# Reshaping a nanobody against a Phd/YefM antitoxin

## The starting design

The starting design was a nanobody modelled against the side of a helix in its target, a type II toxin-antitoxin system Phd/YefM family antitoxin from Actinomycetes. None of these binders was made or assayed, and all structures and outcomes are predictions.

Target sequence: METIPISEAKDRLSELADRAAREHDRFTLTRNGRPHAVIVSVAEWESLQETLELLADLAGRRPPRHAVM

Starting nanobody: QVQLQESGGGLVQPGGSLRLSCAASGRTDGILAYSWFRQAPGKEREFVAVAFTPLDLTFYADSVQGRFTVSRDDAKNTVYLQMNSLKPEDTAVYYCAIIQRGGSGLLSAYWGQGTQVTVSA

In silico complex, binder last:
Amino acid sequence: METIPISEAKDRLSELADRAAREHDRFTLTRNGRPHAVIVSVAEWESLQETLELLADLAGRRPPRHAVM
Amino acid sequence: QVQLQESGGGLVQPGGSLRLSCAASGRTDGILAYSWFRQAPGKEREFVAVAFTPLDLTFYADSVQGRFTVSRDDAKNTVYLQMNSLKPEDTAVYYCAIIQRGGSGLLSAYWGQGTQVTVSA
């Protein structure tokens, strides 16, 4: 995971978003040297959510899911 | 099309340690999660731990938090479960499972055959 100050990320937001989408990278944004936010692609975020739902089904604790998409 | 090979189970005294391994082979170029479940005699299968590949996230069941550590080696398509401070209630068959996309793009789960862990005084 790459760490970037928020001030630098403001100037590079389009680049960072494109790299997250193409390379599946994630970036930690810092403020005053402390972790503050994370950039991940929508594709990675959706894959994690879908994987969590299947895992919950395997554990027998998944709430009902409407999978129209 | 995916085969899982579990190993590392055995008999151990309370307070002891074991390290389980699960190697995935075959079509494994899209693993999204490596997970561990266990089933004690007469009980339902229960979740133990998971390692997600996209965000390098791990989660544990409350009963093993702080005692078990899941880790992975993506180059070998292998997941490990380090089990420390073992208790008699940890006695179970331990199963690994992976989640990945199949050829259709849908997620599927694949299971190993299990490895026995016995914690006995």

Numbering runs sequentially along each chain, without an antibody scheme.

The helix offered a largely greasy face made of L48, T51, L52, L54, L55 and L58. The binder covered it with framework residues F37, F47 and W111, with V50, F52, L55 and L57 from CDR2, and with I99, L107 and A109 from CDR3. Binder R101 added a hydrogen bond to target S47 and a salt bridge to target E50, while binder R45 hydrogen-bonded to the backbone of target L58.

## Round 1: L107F and S108A

We begin in CDR3, with L to F at position 107 and S to A at position 108, a pair predicted to be harmful. Binder L107 had rested on target E50 and T51, while S108 only grazed target L54. The variant had no reliable placement, so its contacts cannot tell us why.

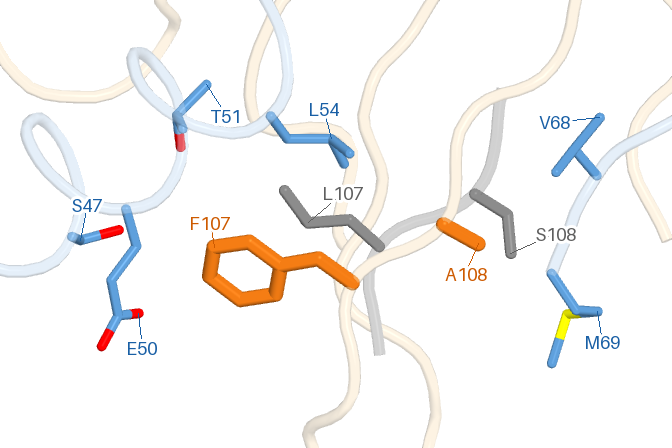
L107F and S108A near target E50, T51 and L54, with old side chains gray, new ones orange and target residues blue. The close-ups each come from a single predicted structure, whose polar contacts are dashed; the text follows the consensus of the predictions, so the two can differ.

## Round 2: F52Y, D56W and I99R

Next came F to Y at position 52, D to W at position 56 and I to R at position 99, together computed to be unfavorable. No dependable pose emerged. Binder F52 had covered target L48, T51 and L52, and D56 had brushed target R26. Binder I99 had sat against target T51, L54 and L55, a greasy setting where arginine's charge would plausibly be costly.

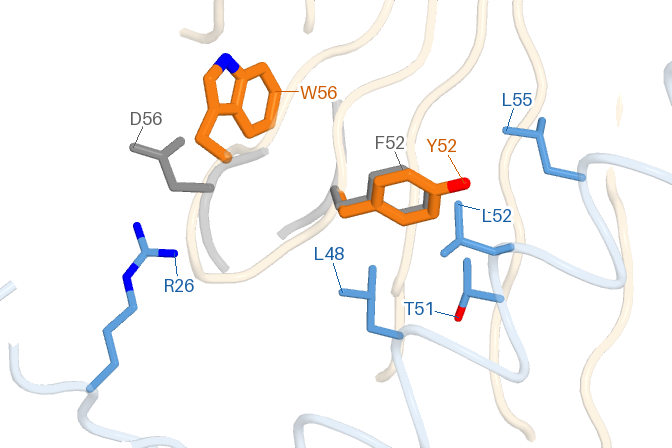
F52Y and D56W, laid onto the earlier pose, near target R26, L48, T51 and L52.

## Round 3: S108V and A109L

Replacing S with V at position 108 and A with L at position 109 was predicted to be harmful. Binder A109 had already reached target L58 with just a methyl group, so leucine may have crowded it, though the pose was too uncertain to tell.

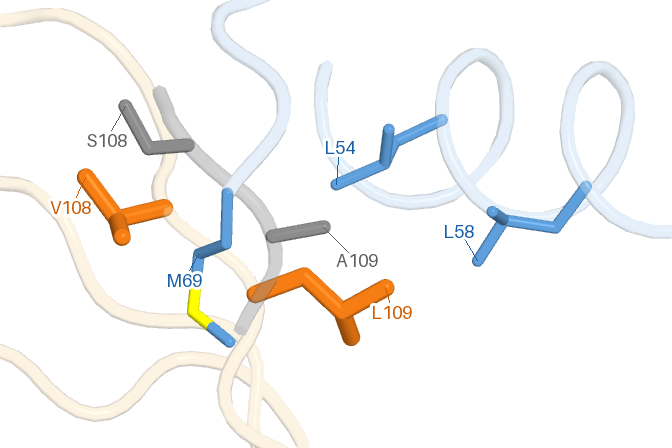
S108V and A109L beside target L54, L58 and M69.

## Round 4: V50T, L55I and R101F

V to T at position 50, L to I at position 55 and R to F at position 101 were computed to be unfavorable, and the complex could not be placed with confidence. Binder V50 had touched target L55, and the binder's own L55 had reached target R26, V40 and L48. Phenylalanine could not reproduce R101's polar bonds to target S47 and E50, which is one possible cause.

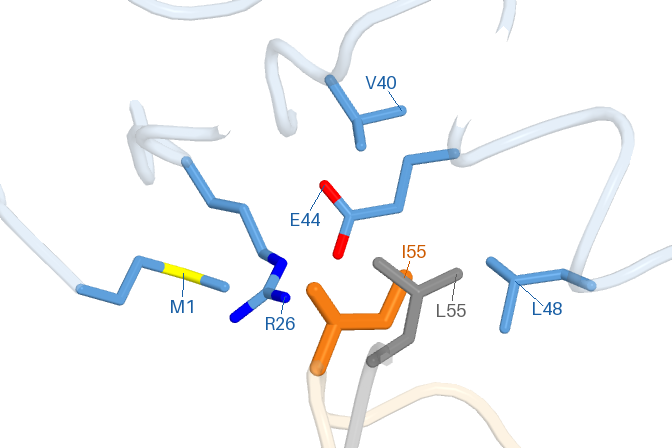
L55I among target R26, V40 and L48.

## Round 5: L55F, I99L and A109G

This round combined L to F at position 55, I to L at position 99 and A to G at position 109, with an effect predicted to be harmful. Each replacement reshaped a nonpolar contact, and glycine removed the methyl facing target L58. Without a trustworthy pose, the cause stayed open.

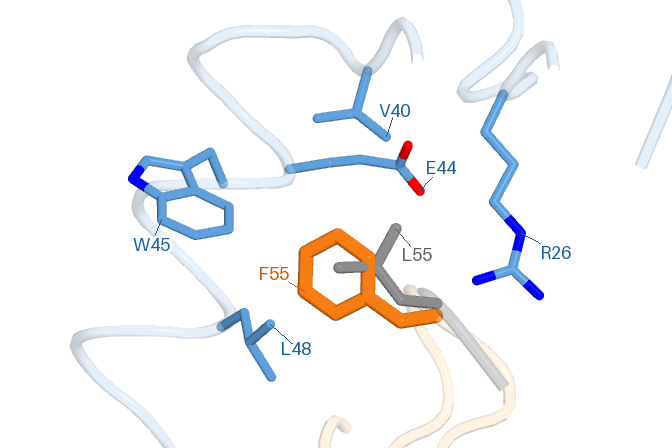
L55F, laid onto the earlier pose, near target R26, V40 and L48.

## Round 6: F52M and L107F

F to M at position 52 with L to F at position 107 was predicted to be harmless, about level with the start. Binder M52 still covered target L48, T51 and L52, while F107 kept target E50 and traded T51 for L54. The pose shifted: CDR2 gained contacts with target E44 and L48, but binder F37 and F47 left target L55, and R101 lost its salt bridge. The starting design remained the best so far.

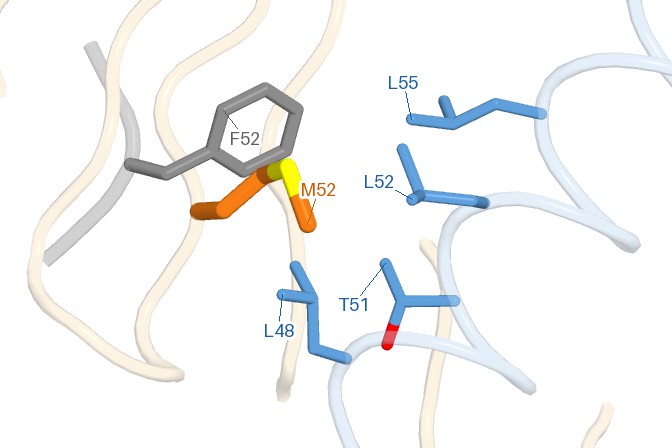
F52M against target L48, T51, L52 and L55.

## Round 7: L32N and P54F

L to N at position 32 and P to F at position 54 were computed to be favorable. Both original residues had scarcely met the target. Now N32, in CDR1, hydrogen-bonded to target S47 and T51, its amide suiting their hydroxyls. Binder F54 lay against target R26 and L48 and made a backbone hydrogen bond to R26. These gains apparently outweighed the loss of binder F47's contact with target L55 and binder L55's with target L48. Both replacements were carried forward.

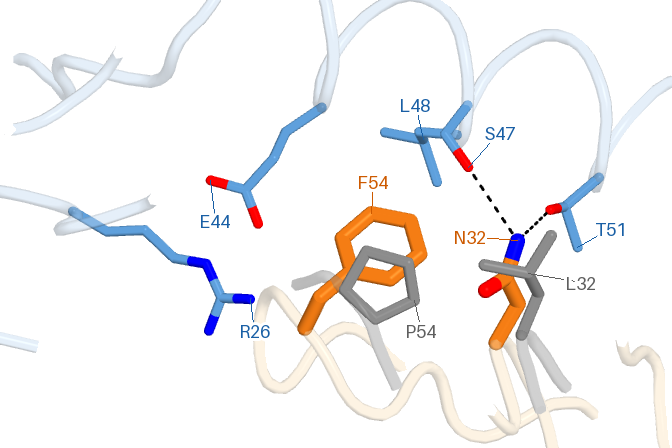
L32N and P54F with target R26, S47, L48 and T51.

## Round 8: F52W, L55I and I99Y

F to W at position 52, L to I at position 55 and I to Y at position 99 were predicted to be severely harmful relative to the best design so far. No credible pose remained. Binder positions 52 and 99 both already met the helix around target T51, and there may have been no room for larger rings.

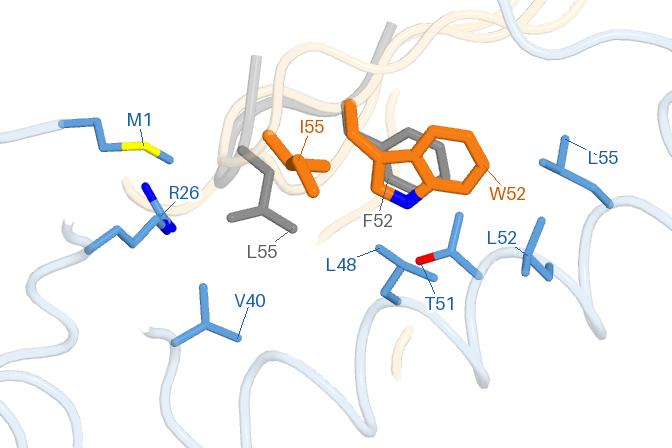
F52W and L55I near target R26, L48, T51 and L52.

## Round 9: F54D and L107H

For F to D at position 54 and L to H at position 107, the computed effect was unfavorable, with no settled pose. Aspartate might have paired with target R26, but it gave up the ring that covered target L48. Histidine, meanwhile, put a polar ring where leucine had met target E50 and T51.

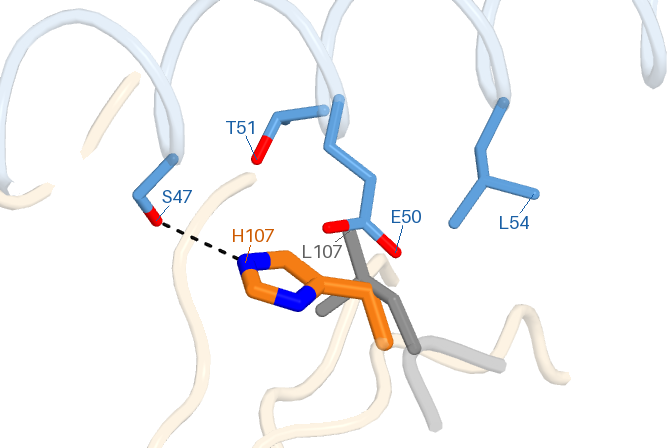
L107H near target S47, E50, T51 and L54.

## Round 10: S35T and L107I

S to T at position 35 and L to I at position 107 were predicted to be harmless but no real help. Binder residue 35 still only skimmed target L55, and I107 matched leucine's contacts with target E50 and T51. Elsewhere, gains by binder N32 and F47 came with losses by F37, R45 and F52. Neither replacement was kept.

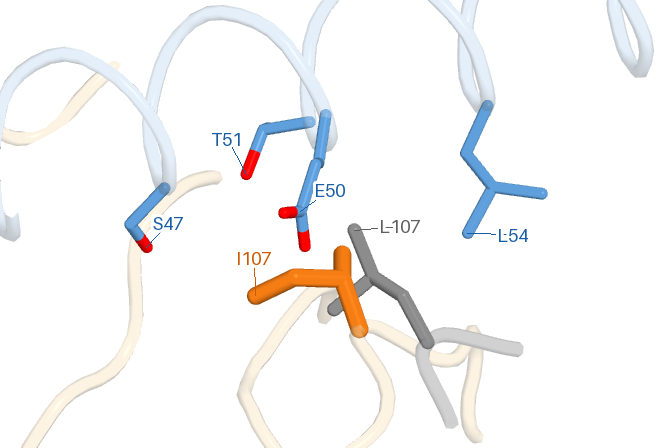
L107I against target E50 and T51.

## Round 11: T53E and F59Y

Two CDR2 replacements, T to E at position 53 and F to Y at position 59, were predicted to be helpful. Threonine had hardly reached target R26, whereas the longer, negative glutamate formed a salt bridge with it. Binder residue 59 had no persistent contact before or after, so the bridge is the likelier reason, although it was not tested alone. Nearby packing also rearranged, with binder F52 and L57 leaving target L48. This became the best design so far.

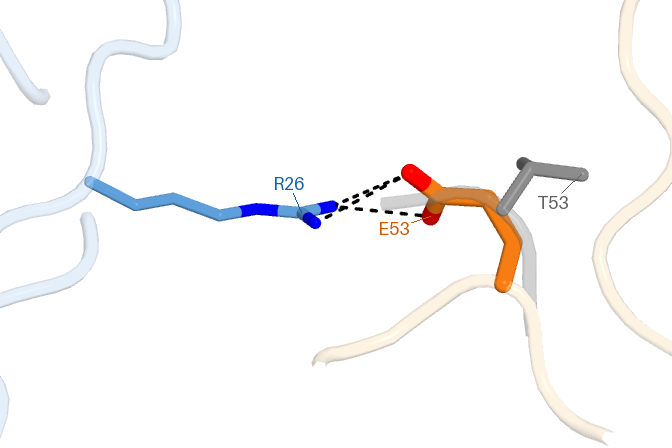
T53E beside target R26.

## Round 12: F54M, L107P and Y110L

F to M at position 54, L to P at position 107 and Y to L at position 110 were computed to be unfavorable. Binder M54 kept target L48 and exchanged V40 for R26 and E44. But proline lost target T51, L110 lost the tyrosine's contact with target V68, and binder R101 no longer bonded to target S47. A weakened CDR3 is a reasonable suspect.

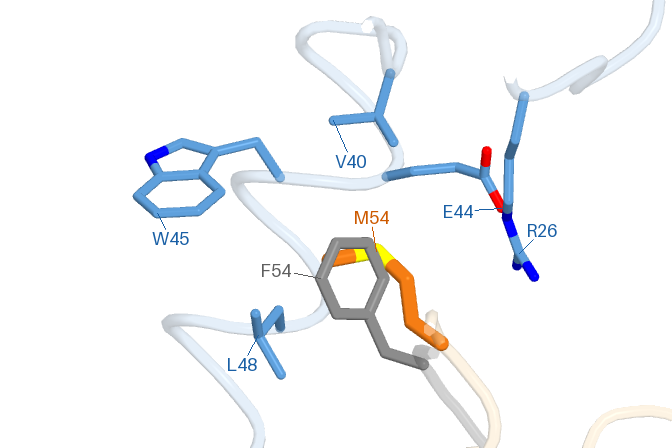
F54M among target R26, V40, E44 and L48.

## Round 13: L55I, I99V and Y110F

The prediction for L to I at position 55, I to V at position 99 and Y to F at position 110 was harmful. Binder residue 55 moved from target M1 to R26, and V99 preserved isoleucine's contacts. Like leucine before it, F110 failed to hold target V68, hinting that tyrosine's extra reach mattered.

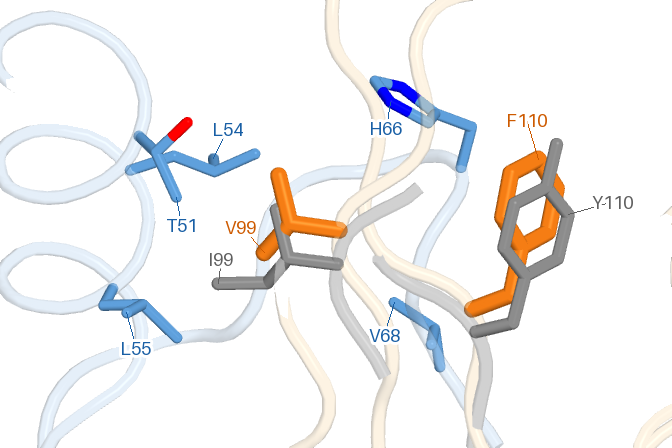
I99V and Y110F near target T51, L54, L55 and V68.

## Round 14: F54W and A109I

F to W at position 54 with A to I at position 109 was computed to be strongly unfavorable, leaving no convincing pose. Binder F54 had fitted against target V40 and L48, and A109 against target L58. Both replacements added bulk, and either could have overfilled its site.

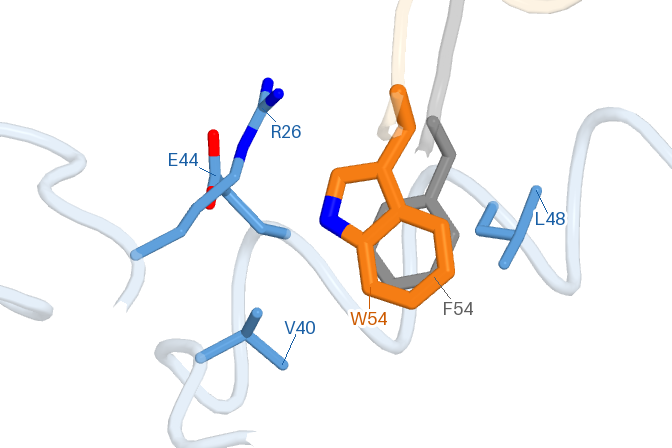
F54W near target R26, V40, E44 and L48.

## Round 15: F52Y and R101S

F to Y at position 52 and R to S at position 101 were predicted to be harmful. Tyrosine retained the ring's contacts with target T51, L52 and L55. Serine, short and uncharged, lost both the hydrogen bond to target S47 and the salt bridge to E50, making it the more probable cause. Binder W111 also slipped off target M69.

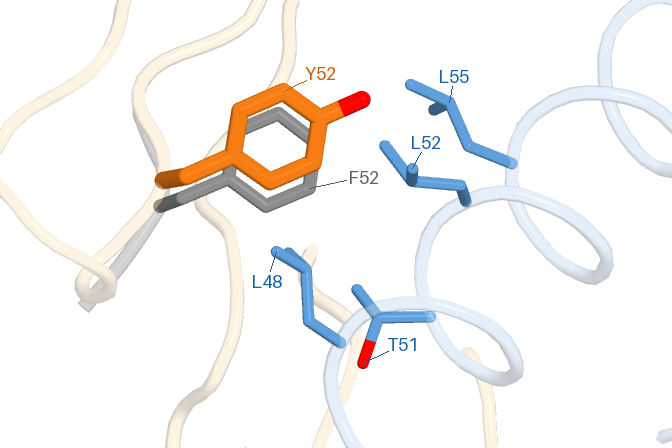
F52Y against target T51, L52 and L55.

## Round 16: V50A, F54L and I99V

V to A at position 50, F to L at position 54 and I to V at position 99 were computed to be favorable, and all were kept. Binder A50 largely withdrew from target L55, as did F47, while V99 held target T51, L54 and L55. Binder L54 left target V40 to lie against R26, E44 and L48. Binder F52 and L57 regained target L48, and binder L55 reached target V40. Smaller side chains may have let CDR2 settle more closely, but no single replacement can take the credit.

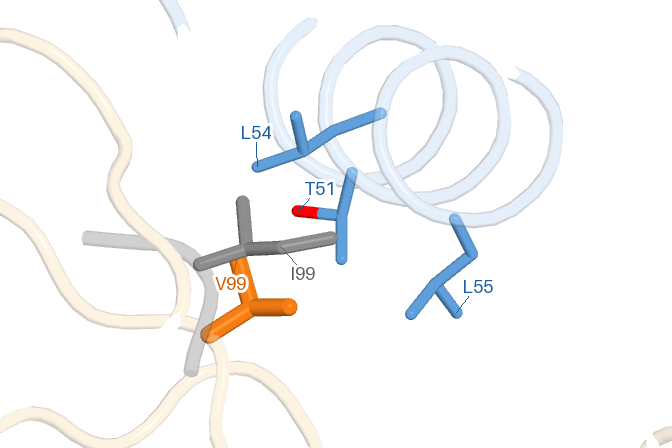
I99V against target T51, L54 and L55.

## Round 17: F52M, L57M and A109S

F to M at position 52, L to M at position 57 and A to S at position 109 were predicted to be helpful, and were adopted. Binder M52 kept target L48 and L52 but gave up T51 and L55. Binder M57 stayed on target L48, and the still compact S109 on target L58. These contacts do not explain the gain.

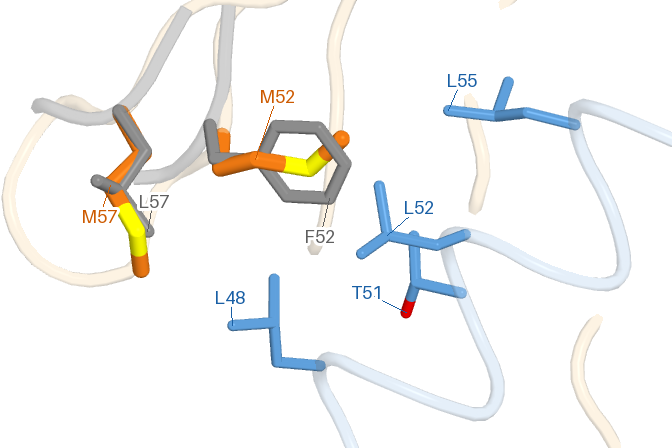
F52M and L57M near target L48, T51, L52 and L55.

## The resulting design

The round 17 design was the best overall, combining replacements from rounds 7, 11, 16 and 17. It was computed to be far more favorable than the start, with moderate confidence in its interface.

Final nanobody: QVQLQESGGGLVQPGGSLRLSCAASGRTDGINAYSWFRQAPGKEREFVAAAMELLDMTYYADSVQGRFTVSRDDAKNTVYLQMNSLKPEDTAVYYCAIVQRGGSGLLSSYWGQGTQVTVSA

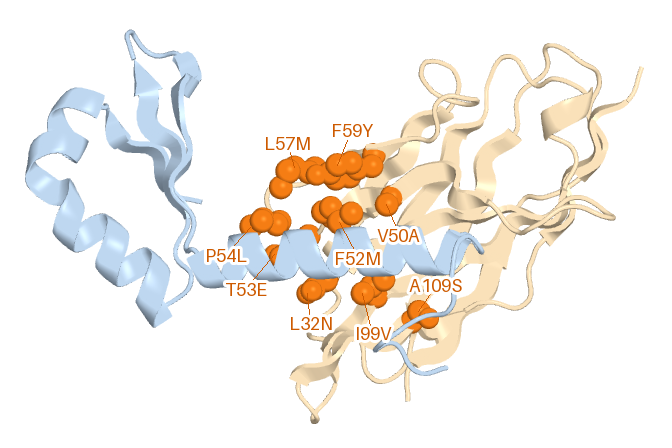
The final complex, with the target pale blue, the binder pale orange and side chains that differ from the start as orange spheres.

## What this target wants

The predictions favor moderately sized nonpolar side chains along the target's helix: binder M52, L54 and M57 around target L48, V99 against target T51, L54 and L55, and leucine or isoleucine at position 107. Framework F37 and W111 covered target L58, with R45 bonding to its backbone. Beside them, binder position 109 fared best with alanine or serine.

Around that core, the predictions favor matched polar partners: binder N32 for target S47 and T51, R101 for target S47 and E50, and E53 for target R26, although E53 also sat near the like-charged target E44.

They disfavor tryptophan at binder positions 52 and 54, arginine or tyrosine at 99, bulky residues at 109, and giving up binder L55, R101 or Y110. Since every round changed several residues, these preferences are inferred from combinations.